# Substitutions in a nanobody directed at an LprI domain

## The starting design

The starting design was a 125-residue nanobody (VHH) modelled against a lysozyme inhibitor LprI N-terminal domain-containing protein from Methylobacteriaceae. All structures and binding outcomes here were computed, not measured.

Target sequence: MRYRRSLAALLLALPSAAPAAEGTCARDLLVAQSSQRVAIDRLEALGDNEADRCRGWRQHVDTMRRAATVYGRCLTGQERAERLAQVQGSEREFGELLRTRCRGK

Starting nanobody: QVQLVESGGGSVQAGGSLRLSCAASGYTFSINAMGWFRQAPGKEREGVAALSGSSGSTYYADSVKGRFTVSLDNAKNTVYLQMNSLKPEDTALYYCAAGQFLSPRGPFEEYFFYWGQGTQVTVSA

Computed backbone of the complex, before any changes:
């Protein structure tokens, strides 16, 4: 019998490499969520030094990008859409900040 | 996508009160702070009051503590600024802004990515 929703059925058309058992989505999702919280704490700890701020903003973009990869791979449906919107929005916003404040000429 | 519209500005005599409103639409999950900045003629824009959605923490500039109150109505996606005991020094263009977080050290403009067009508040002696 075919379980039609999932996606998997739908996503099925793309037989991606299965993750290793230790790299399961349950673990990866917990790490991504924790990384998001840590990223906000890092932003709050930044001082006034311009080089430190730019480095911190780049780190934030990288963290959001990595989280987006996990959420896109491991979530489905409305939850995936919401989580991606959050982290990709943040990635985009801090990416613009980097371009305007941290670029040489 | 996110749009902020201020209202409630106007002219009032010193000692009076005004309530500013900022209606947000298109809100996203990346927004977790809302607040008010102001810019008086010839001065730099400054943070006035702000609120964190996740912690409920608030910020007030020293010049407005005890006189201004910021609040959020989640059902209407609207943030308010109640301004009491107004002084001529409060005369400014008031902006609503939204961003990803509110630092314990205050609202830093670079972290507020969405802004309204501003509403004028004028306090006459």
């Amino acid at each position: 019998m075919r379980y039609r929703r999932s996606l998997a059925a739908l996503l099925l058309a793309l037989p991606s490499a299965a993750p290793a058992a230790e790299g399961t989505c349950a673990r990866d999702l917990l790490v991504a969520q924790s990384s998001q919280r840590v990223a906000i704490d890092r932003l709050e700890a930044l001082g006034d030094n311009e080089a430190d701020r730019c480095r911190g903003w780049r780190q934030h973009v990288d963290t959001m990008r990595r989280a987006a990869t996990v959420y896109g791979r491991c979530l489905t449906g409305q939850e995936r859409a919401e989580r991606l919107a959050q982290v990709q929005g943040s990635e985009r916003e801090f990416g613009e900040l980097l371009r305007t404040r941290c670029r040489g000429k | 996508q996110v749009q902020l519209v201020e209202s409630g500005g106007g002219s009032v005599q010193a000692g009076g009160s005004l309530r500013l409103s900022c209606a947000a639409s298109g809100y996203t999950f990346s927004i977790n702070a809302m607040g008010w900045f102001r810019q008086a003629p010839g001065k730099e824009r400054e943070g006035v009051a702000a609120l964190s959605g996740s912690s409920g923490s608030t910020y007030y500039a020293d010049s407005v503590k005890g006189r201004f109150t910021v609040s959020l109505d989640n059902a209407k996606n609207t943030v308010y600024l109640q301004m009491n005991s107004l002084k001529p020094e409060d005369t400014a263009l008031y902006y609503c802004a939204a961003g990803q977080f509110l630092s314990p050290r205050g609202p830093f403009e670079e972290y507020f990515f969405y802004w309204g067009q501003g509403t004028q508040v004028t306090v006459s002696a």

Residues are numbered sequentially along each chain, without an antibody numbering scheme.

The nanobody met a largely helical surface, mainly through CDR3. Its Phe101 lay against target Ile40, Leu43 and Glu44, Tyr111 against Trp57, Phe94 and Leu97, and Phe113 against Glu93 and Phe94. Binder Gln100, Arg105, Glu110 and Tyr114 added polar contacts, while Phe29 in CDR1 rested on target Glu82 and Gln86. Each new design was made from the running best and compared with it.

## S30Y and E110D

On this prediction, S30Y with E110D would weaken binding. Binder Ser30 had only grazed target Gln86, Ser90 and Glu93, whereas Glu110 had formed a salt bridge with target Arg53. The design could not be placed reliably, so tyrosine's bulk and aspartate's shorter reach both remained possible causes.

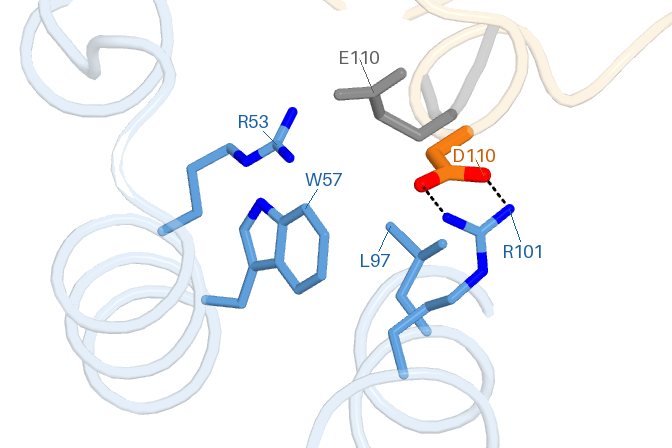
E110D near target Arg53 and Trp57, with the old side chain gray, the new one orange and target residues blue. Dashes in these pictures mark polar contacts in a single prediction; some don't hold up in repeat predictions, and the text doesn't count them.

## F101Y and F113M

The design carrying F101Y and F113M was predicted to destabilize binding severely. Its pose was uncertain. The first substitution added a hydroxyl to a ring beside the nonpolar target residues Ile40 and Leu43, and the second replaced the ring on target Glu93 and Phe94 with a flexible chain. Either could have disturbed packing.

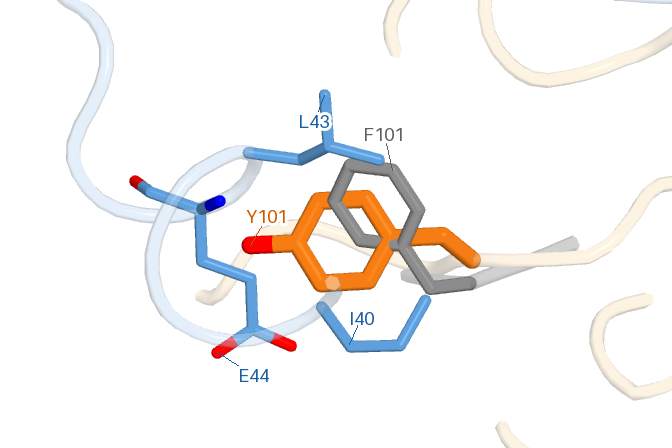
F101Y, overlaid on the earlier pose, with target Ile40, Leu43 and Glu44.

## I31T and F108L

Binding after I31T and F108L was tentatively predicted to improve, and this design became the running best. Neither original side chain had touched the target consistently. Thr31 in CDR1 now brushed target Gln86, while Leu108 in CDR3 made no persistent contact. Binder Phe29 lost its packing on target Glu82 and Gln86, and Pro104 its packing on Glu44. These contacts did not explain the gain, and neither substitution could be credited alone.

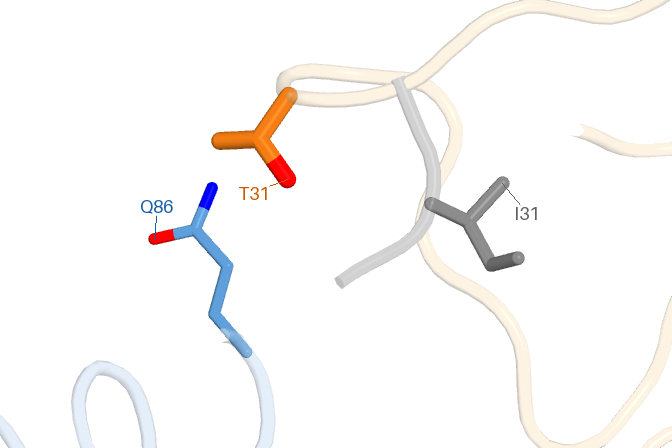
I31T near target Gln86, with the old binder overlaid on the new pose.

## L102F

Against the running best, L102F was computed to be worse. Both leucine and phenylalanine at this CDR3 position merely skimmed target Glu44, so the ring added no packing. Binder Glu110 gained a salt bridge with target Arg101, leaving the decline unexplained by the contacts.

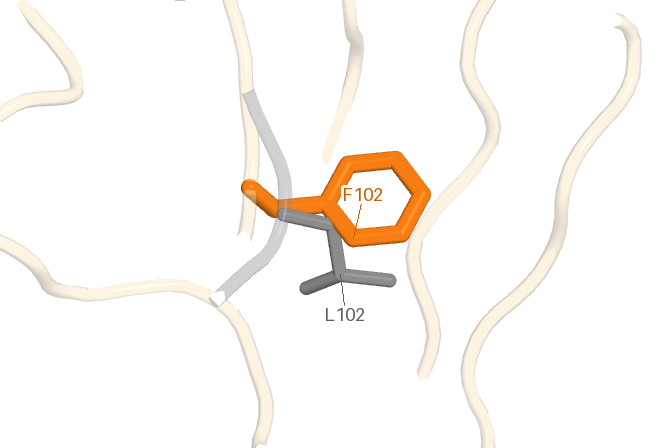
L102F, with no target residue close enough to be drawn.

## Q100F

Q100F would, on this prediction, make binding much stronger, and it was carried forward with I31T and F108L. Gln100 had hydrogen-bonded to target Ser90 and Glu93 and packed on Ser90 and Phe94. Phe100 instead lay across target Gln86, Gly89, Ser90 and Glu93, with a backbone hydrogen bond to Gln86. Because glycine has no side chain, the helix probably offered a shallow patch that suited a flat ring.

Elsewhere, binder Thr31 gained packing on target Glu82, Ser103 hydrogen-bonded to Glu44, and Phe101 exchanged contact with Glu44 for Phe94.

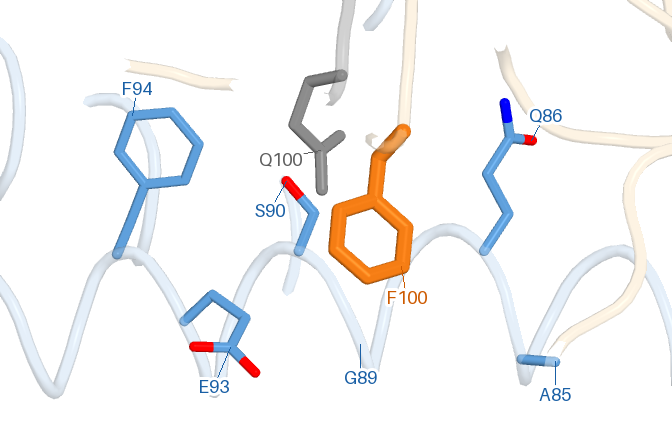
Q100F with target Gln86, Gly89, Ser90 and Glu93.

## F100Y and Y111A

The combination of F100Y and Y111A was predicted to be strongly destabilizing for binding. Tyr100 kept only the packing on target Ser90. Tyr111 had covered target Leu43, Trp57, Phe94 and Leu97 and hydrogen-bonded to Trp57, but alanine made no lasting contact. The pose shifted, and binder Arg105 lost a salt bridge with target Glu44. Uncovering the hydrophobic patch was a plausible cause, although the new hydroxyl at position 100 may have contributed.

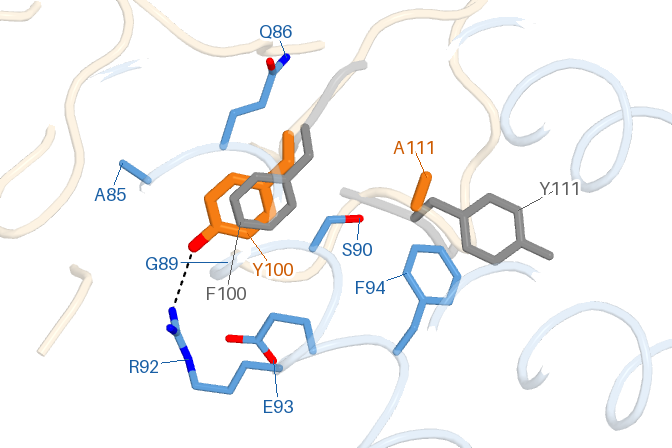
F100Y and Y111A, with target residues including Gln86, Ser90, Glu93 and Phe94.

## S30D and E110Q

Modelled binding after S30D and E110Q was greatly reduced. Asp30 lost serine's faint contact with target Glu82, possibly through charge repulsion. Neutral Gln110 hydrogen-bonded to target Arg101 in place of the salt bridge with Arg53. Binder Phe101 regained target Glu44, but Thr31 lost its packing on Glu82 and Phe100 lost its contacts with Gln86. Either change of charge could have been responsible.

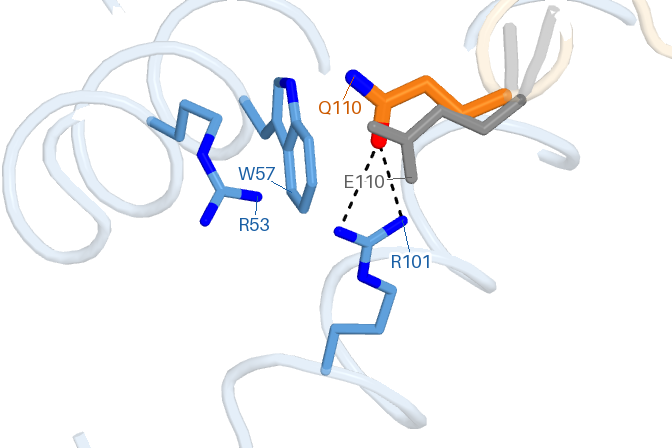
E110Q with target Arg53, Trp57 and Arg101, the old binder overlaid on the new pose.

## F101W and E110Y

Relative to the running best, F101W with E110Y was predicted to be far worse. No dependable pose emerged. Tryptophan may have been too large for the space among target Ile40, Leu43 and Phe94, while tyrosine removed the charge that had paired with target Arg53.

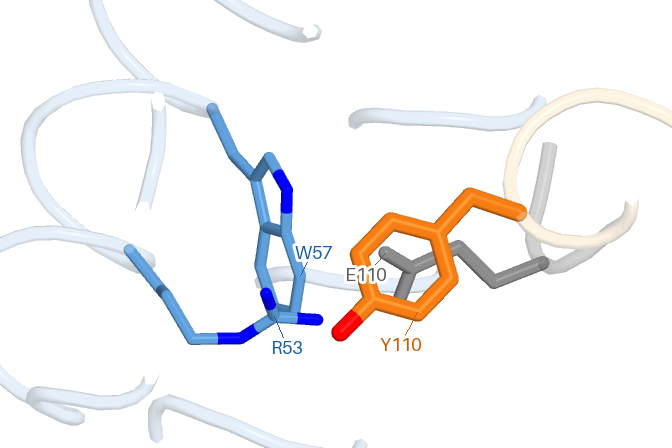
E110Y, overlaid on the earlier pose, with target Arg53 and Trp57.

## F113V and Y114W

By this prediction, F113V and Y114W would make binding much weaker. The model did not settle on a pose. Valine offered less surface than the ring that had covered target Glu93, Phe94 and Leu97. Tryptophan lacked the hydroxyl of Tyr114, which had both packed on and hydrogen-bonded to target Glu93. The effects could not be separated.

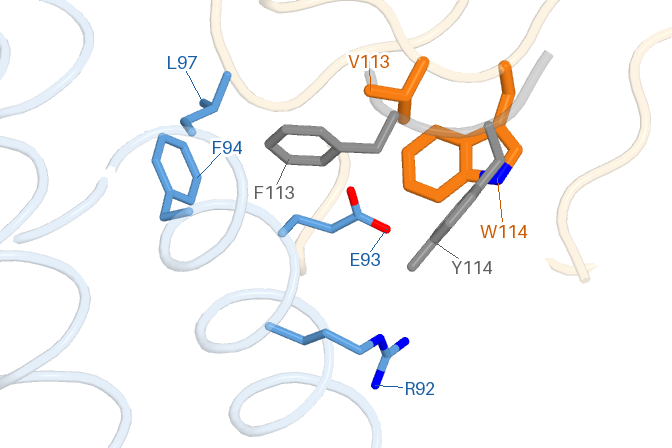
F113V and Y114W with target Arg92, Glu93, Phe94 and Leu97.

## S103R and R105K

The S103R and R105K design was computed to destabilize binding markedly. Binder Ser103 had hydrogen-bonded to target Glu44, and Arg105 had packed against it and formed a salt bridge. Arg103 made no sustained contact, and Lys105 only grazed target Leu46 and Asp48.

In the shifted pose, binder Thr31 traded target Glu82 for a hydrogen bond to Gln86, Phe100 traded Gln86 for Phe94, and Phe101 regained Glu44. Positive charge alone was apparently insufficient to engage that glutamate.

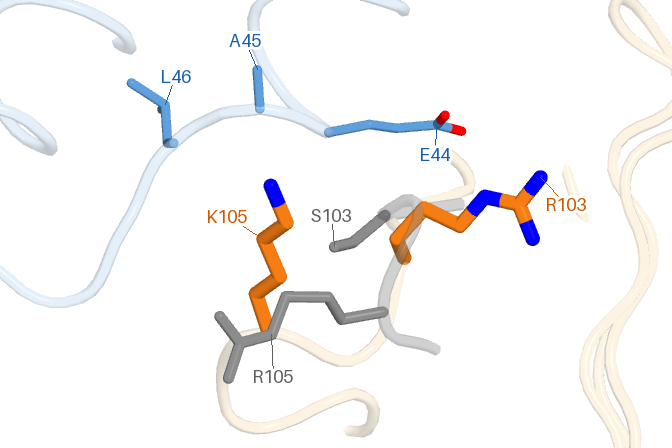
S103R and R105K with target Glu44, Ala45 and Leu46, the old binder overlaid on the new pose.

## S103G

Binding after S103G was tentatively predicted to fall. Glycine hydrogen-bonded to target Glu44 through its backbone, and binder Arg105 gained a hydrogen bond to the Glu44 backbone. These bonds apparently did not make up for the serine hydroxyl, and glycine may also have loosened the loop.

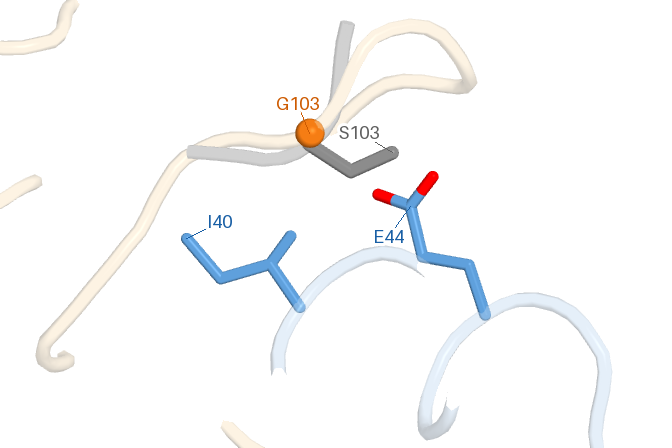
S103G with target Ile40 and Glu44.

## L108G and Y114A

Compared with the running best, L108G with Y114A was computed to be much worse. Its placement was unreliable. The substitutions removed Leu108, which in the running best packed on target Glu44, and the ring and hydroxyl that Tyr114 presented to target Glu93. Either loss could have mattered.

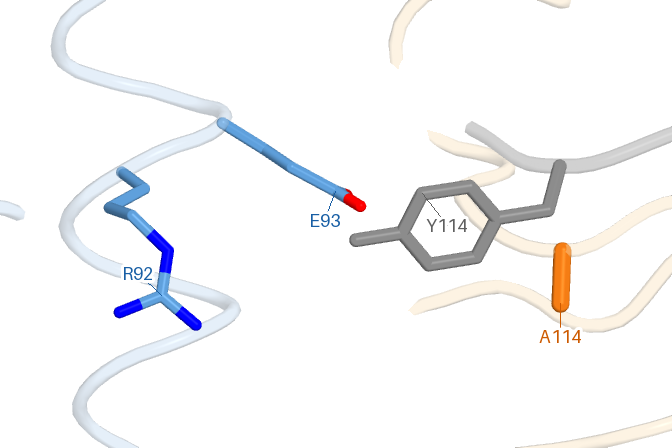
Y114A with target Arg92 and Glu93.

## S103V

On this prediction, S103V would weaken binding. Valine packed on target Ile40 and Glu44 but could not supply serine's side-chain hydrogen bond. Binder Arg105 lost its salt bridge with Glu44 and Leu108 its packing there, although Glu110 gained a salt bridge with target Arg101. Together with the glycine result, this suggested that a small hydroxyl suited position 103.

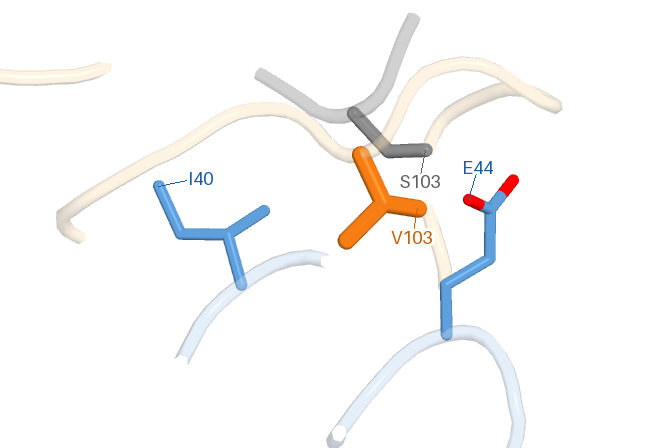
S103V with target Ile40 and Glu44.

## P104L

The P104L design was predicted to destabilize binding. Proline had scarcely reached target Glu44, whereas Leu104 made a backbone hydrogen bond to it, and binder Ser103 and Arg105 added contacts there. However, binder Phe101 lost target Phe94, and Tyr111 lost Leu97. Proline's rigidity may have held CDR3 in a shape that supported this hydrophobic packing.

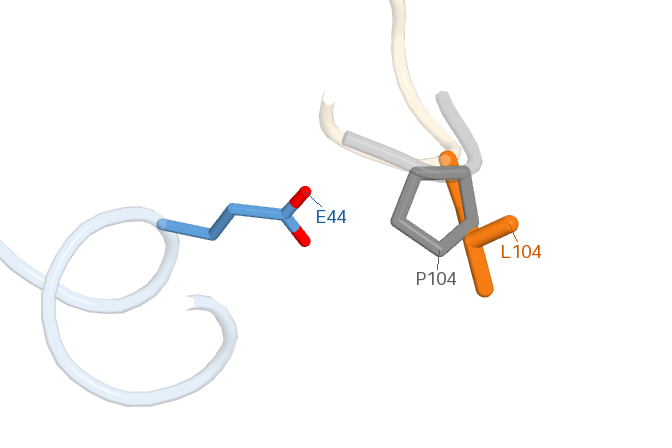
P104L with target Glu44.

## E110D

Predicted binding after E110D alone fell sharply. No pose could be assigned with confidence. Aspartate kept the negative charge but was one methylene shorter, suggesting that the salt bridge to target Arg53 depended on glutamate's reach.

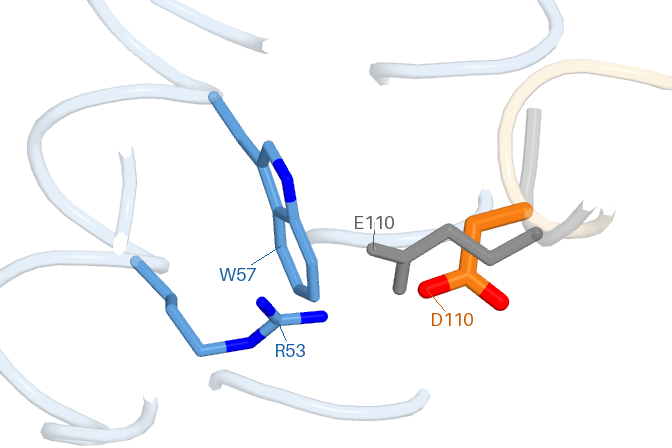
E110D, overlaid on the earlier pose, with target Arg53 and Trp57.

## F113H

Against the running best, F113H was predicted to be far worse. The pose was again undetermined. Histidine's smaller, more polar ring was probably a poor match for target Phe94 and Leu97, consistent with the results for designs containing methionine or valine here.

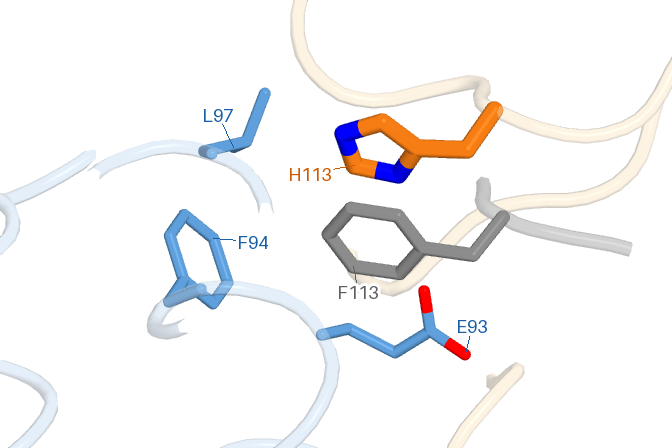
F113H with target Glu93, Phe94 and Leu97.

## F100Q and Y111F

F100Q with Y111F would, as modelled, make binding much weaker. The design had no trustworthy pose. F100Q undid the favorable substitution over target Gly89, and Y111F removed the hydroxyl that presumably bonded to target Trp57. The reversal alone could have caused a large decline, so the value of that hydroxyl remained unresolved.

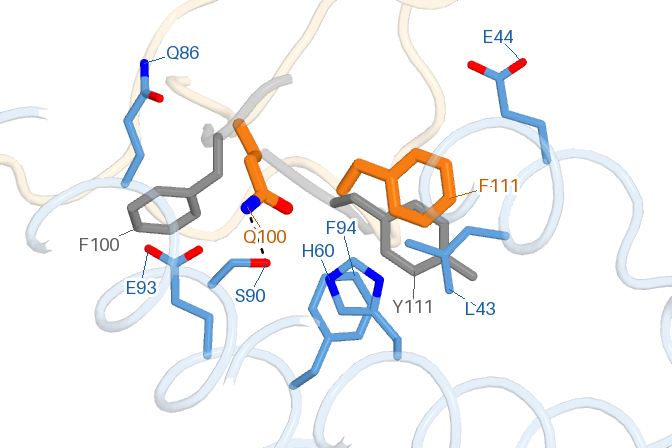
F100Q and Y111F, with target residues including Leu43, Gln86, Ser90 and Phe94.

## The final design and the target's preferences

The best design overall carried I31T, Q100F and F108L. It was predicted to bind far better than the start, with a confidently modelled interface.

Final nanobody: QVQLVESGGGSVQAGGSLRLSCAASGYTFSTNAMGWFRQAPGKEREGVAALSGSSGSTYYADSVKGRFTVSLDNAKNTVYLQMNSLKPEDTALYYCAAGFFLSPRGPLEEYFFYWGQGTQVTVSA

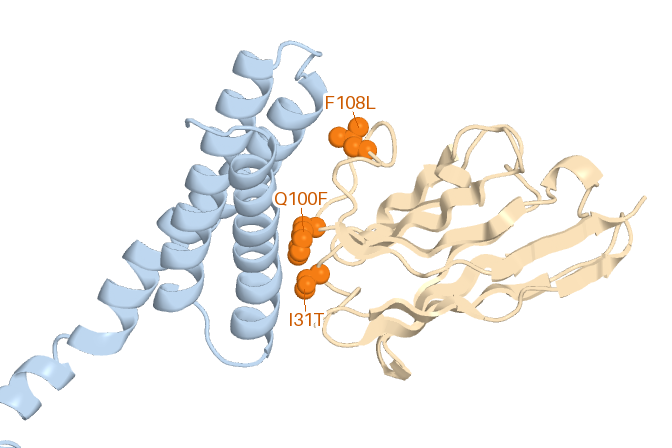
The final complex, with the target pale blue, the binder pale orange and side chains that differ from the start as orange spheres.

The predictions favored an aromatic core in CDR3. Binder Phe100, the only isolated improvement, covered the target helix around Gly89. Phe101, Tyr111 and Phe113 shared the hydrophobic surface formed by target Ile40, Leu43, Trp57, Phe94 and Leu97, although only position 113 among them was tested alone.

Around this core, the predictions favored a full-length glutamate at binder position 110 for target Arg53, a small hydroxyl at 103 for target Glu44, and a rigid proline at 104. Support for binder Arg105 and Leu108 at target Glu44, Tyr114 at Glu93, and Thr31 at Glu82 and Gln86 came only from paired substitutions and modelled contacts.

The predictions disfavored shrinking the core rings or making them more polar, shortening or neutralizing Glu110, and replacing Leu102 with a ring that found nothing to pack on. Extra contacts at target Glu44 or Arg101 did not, by themselves, signal stronger predicted binding.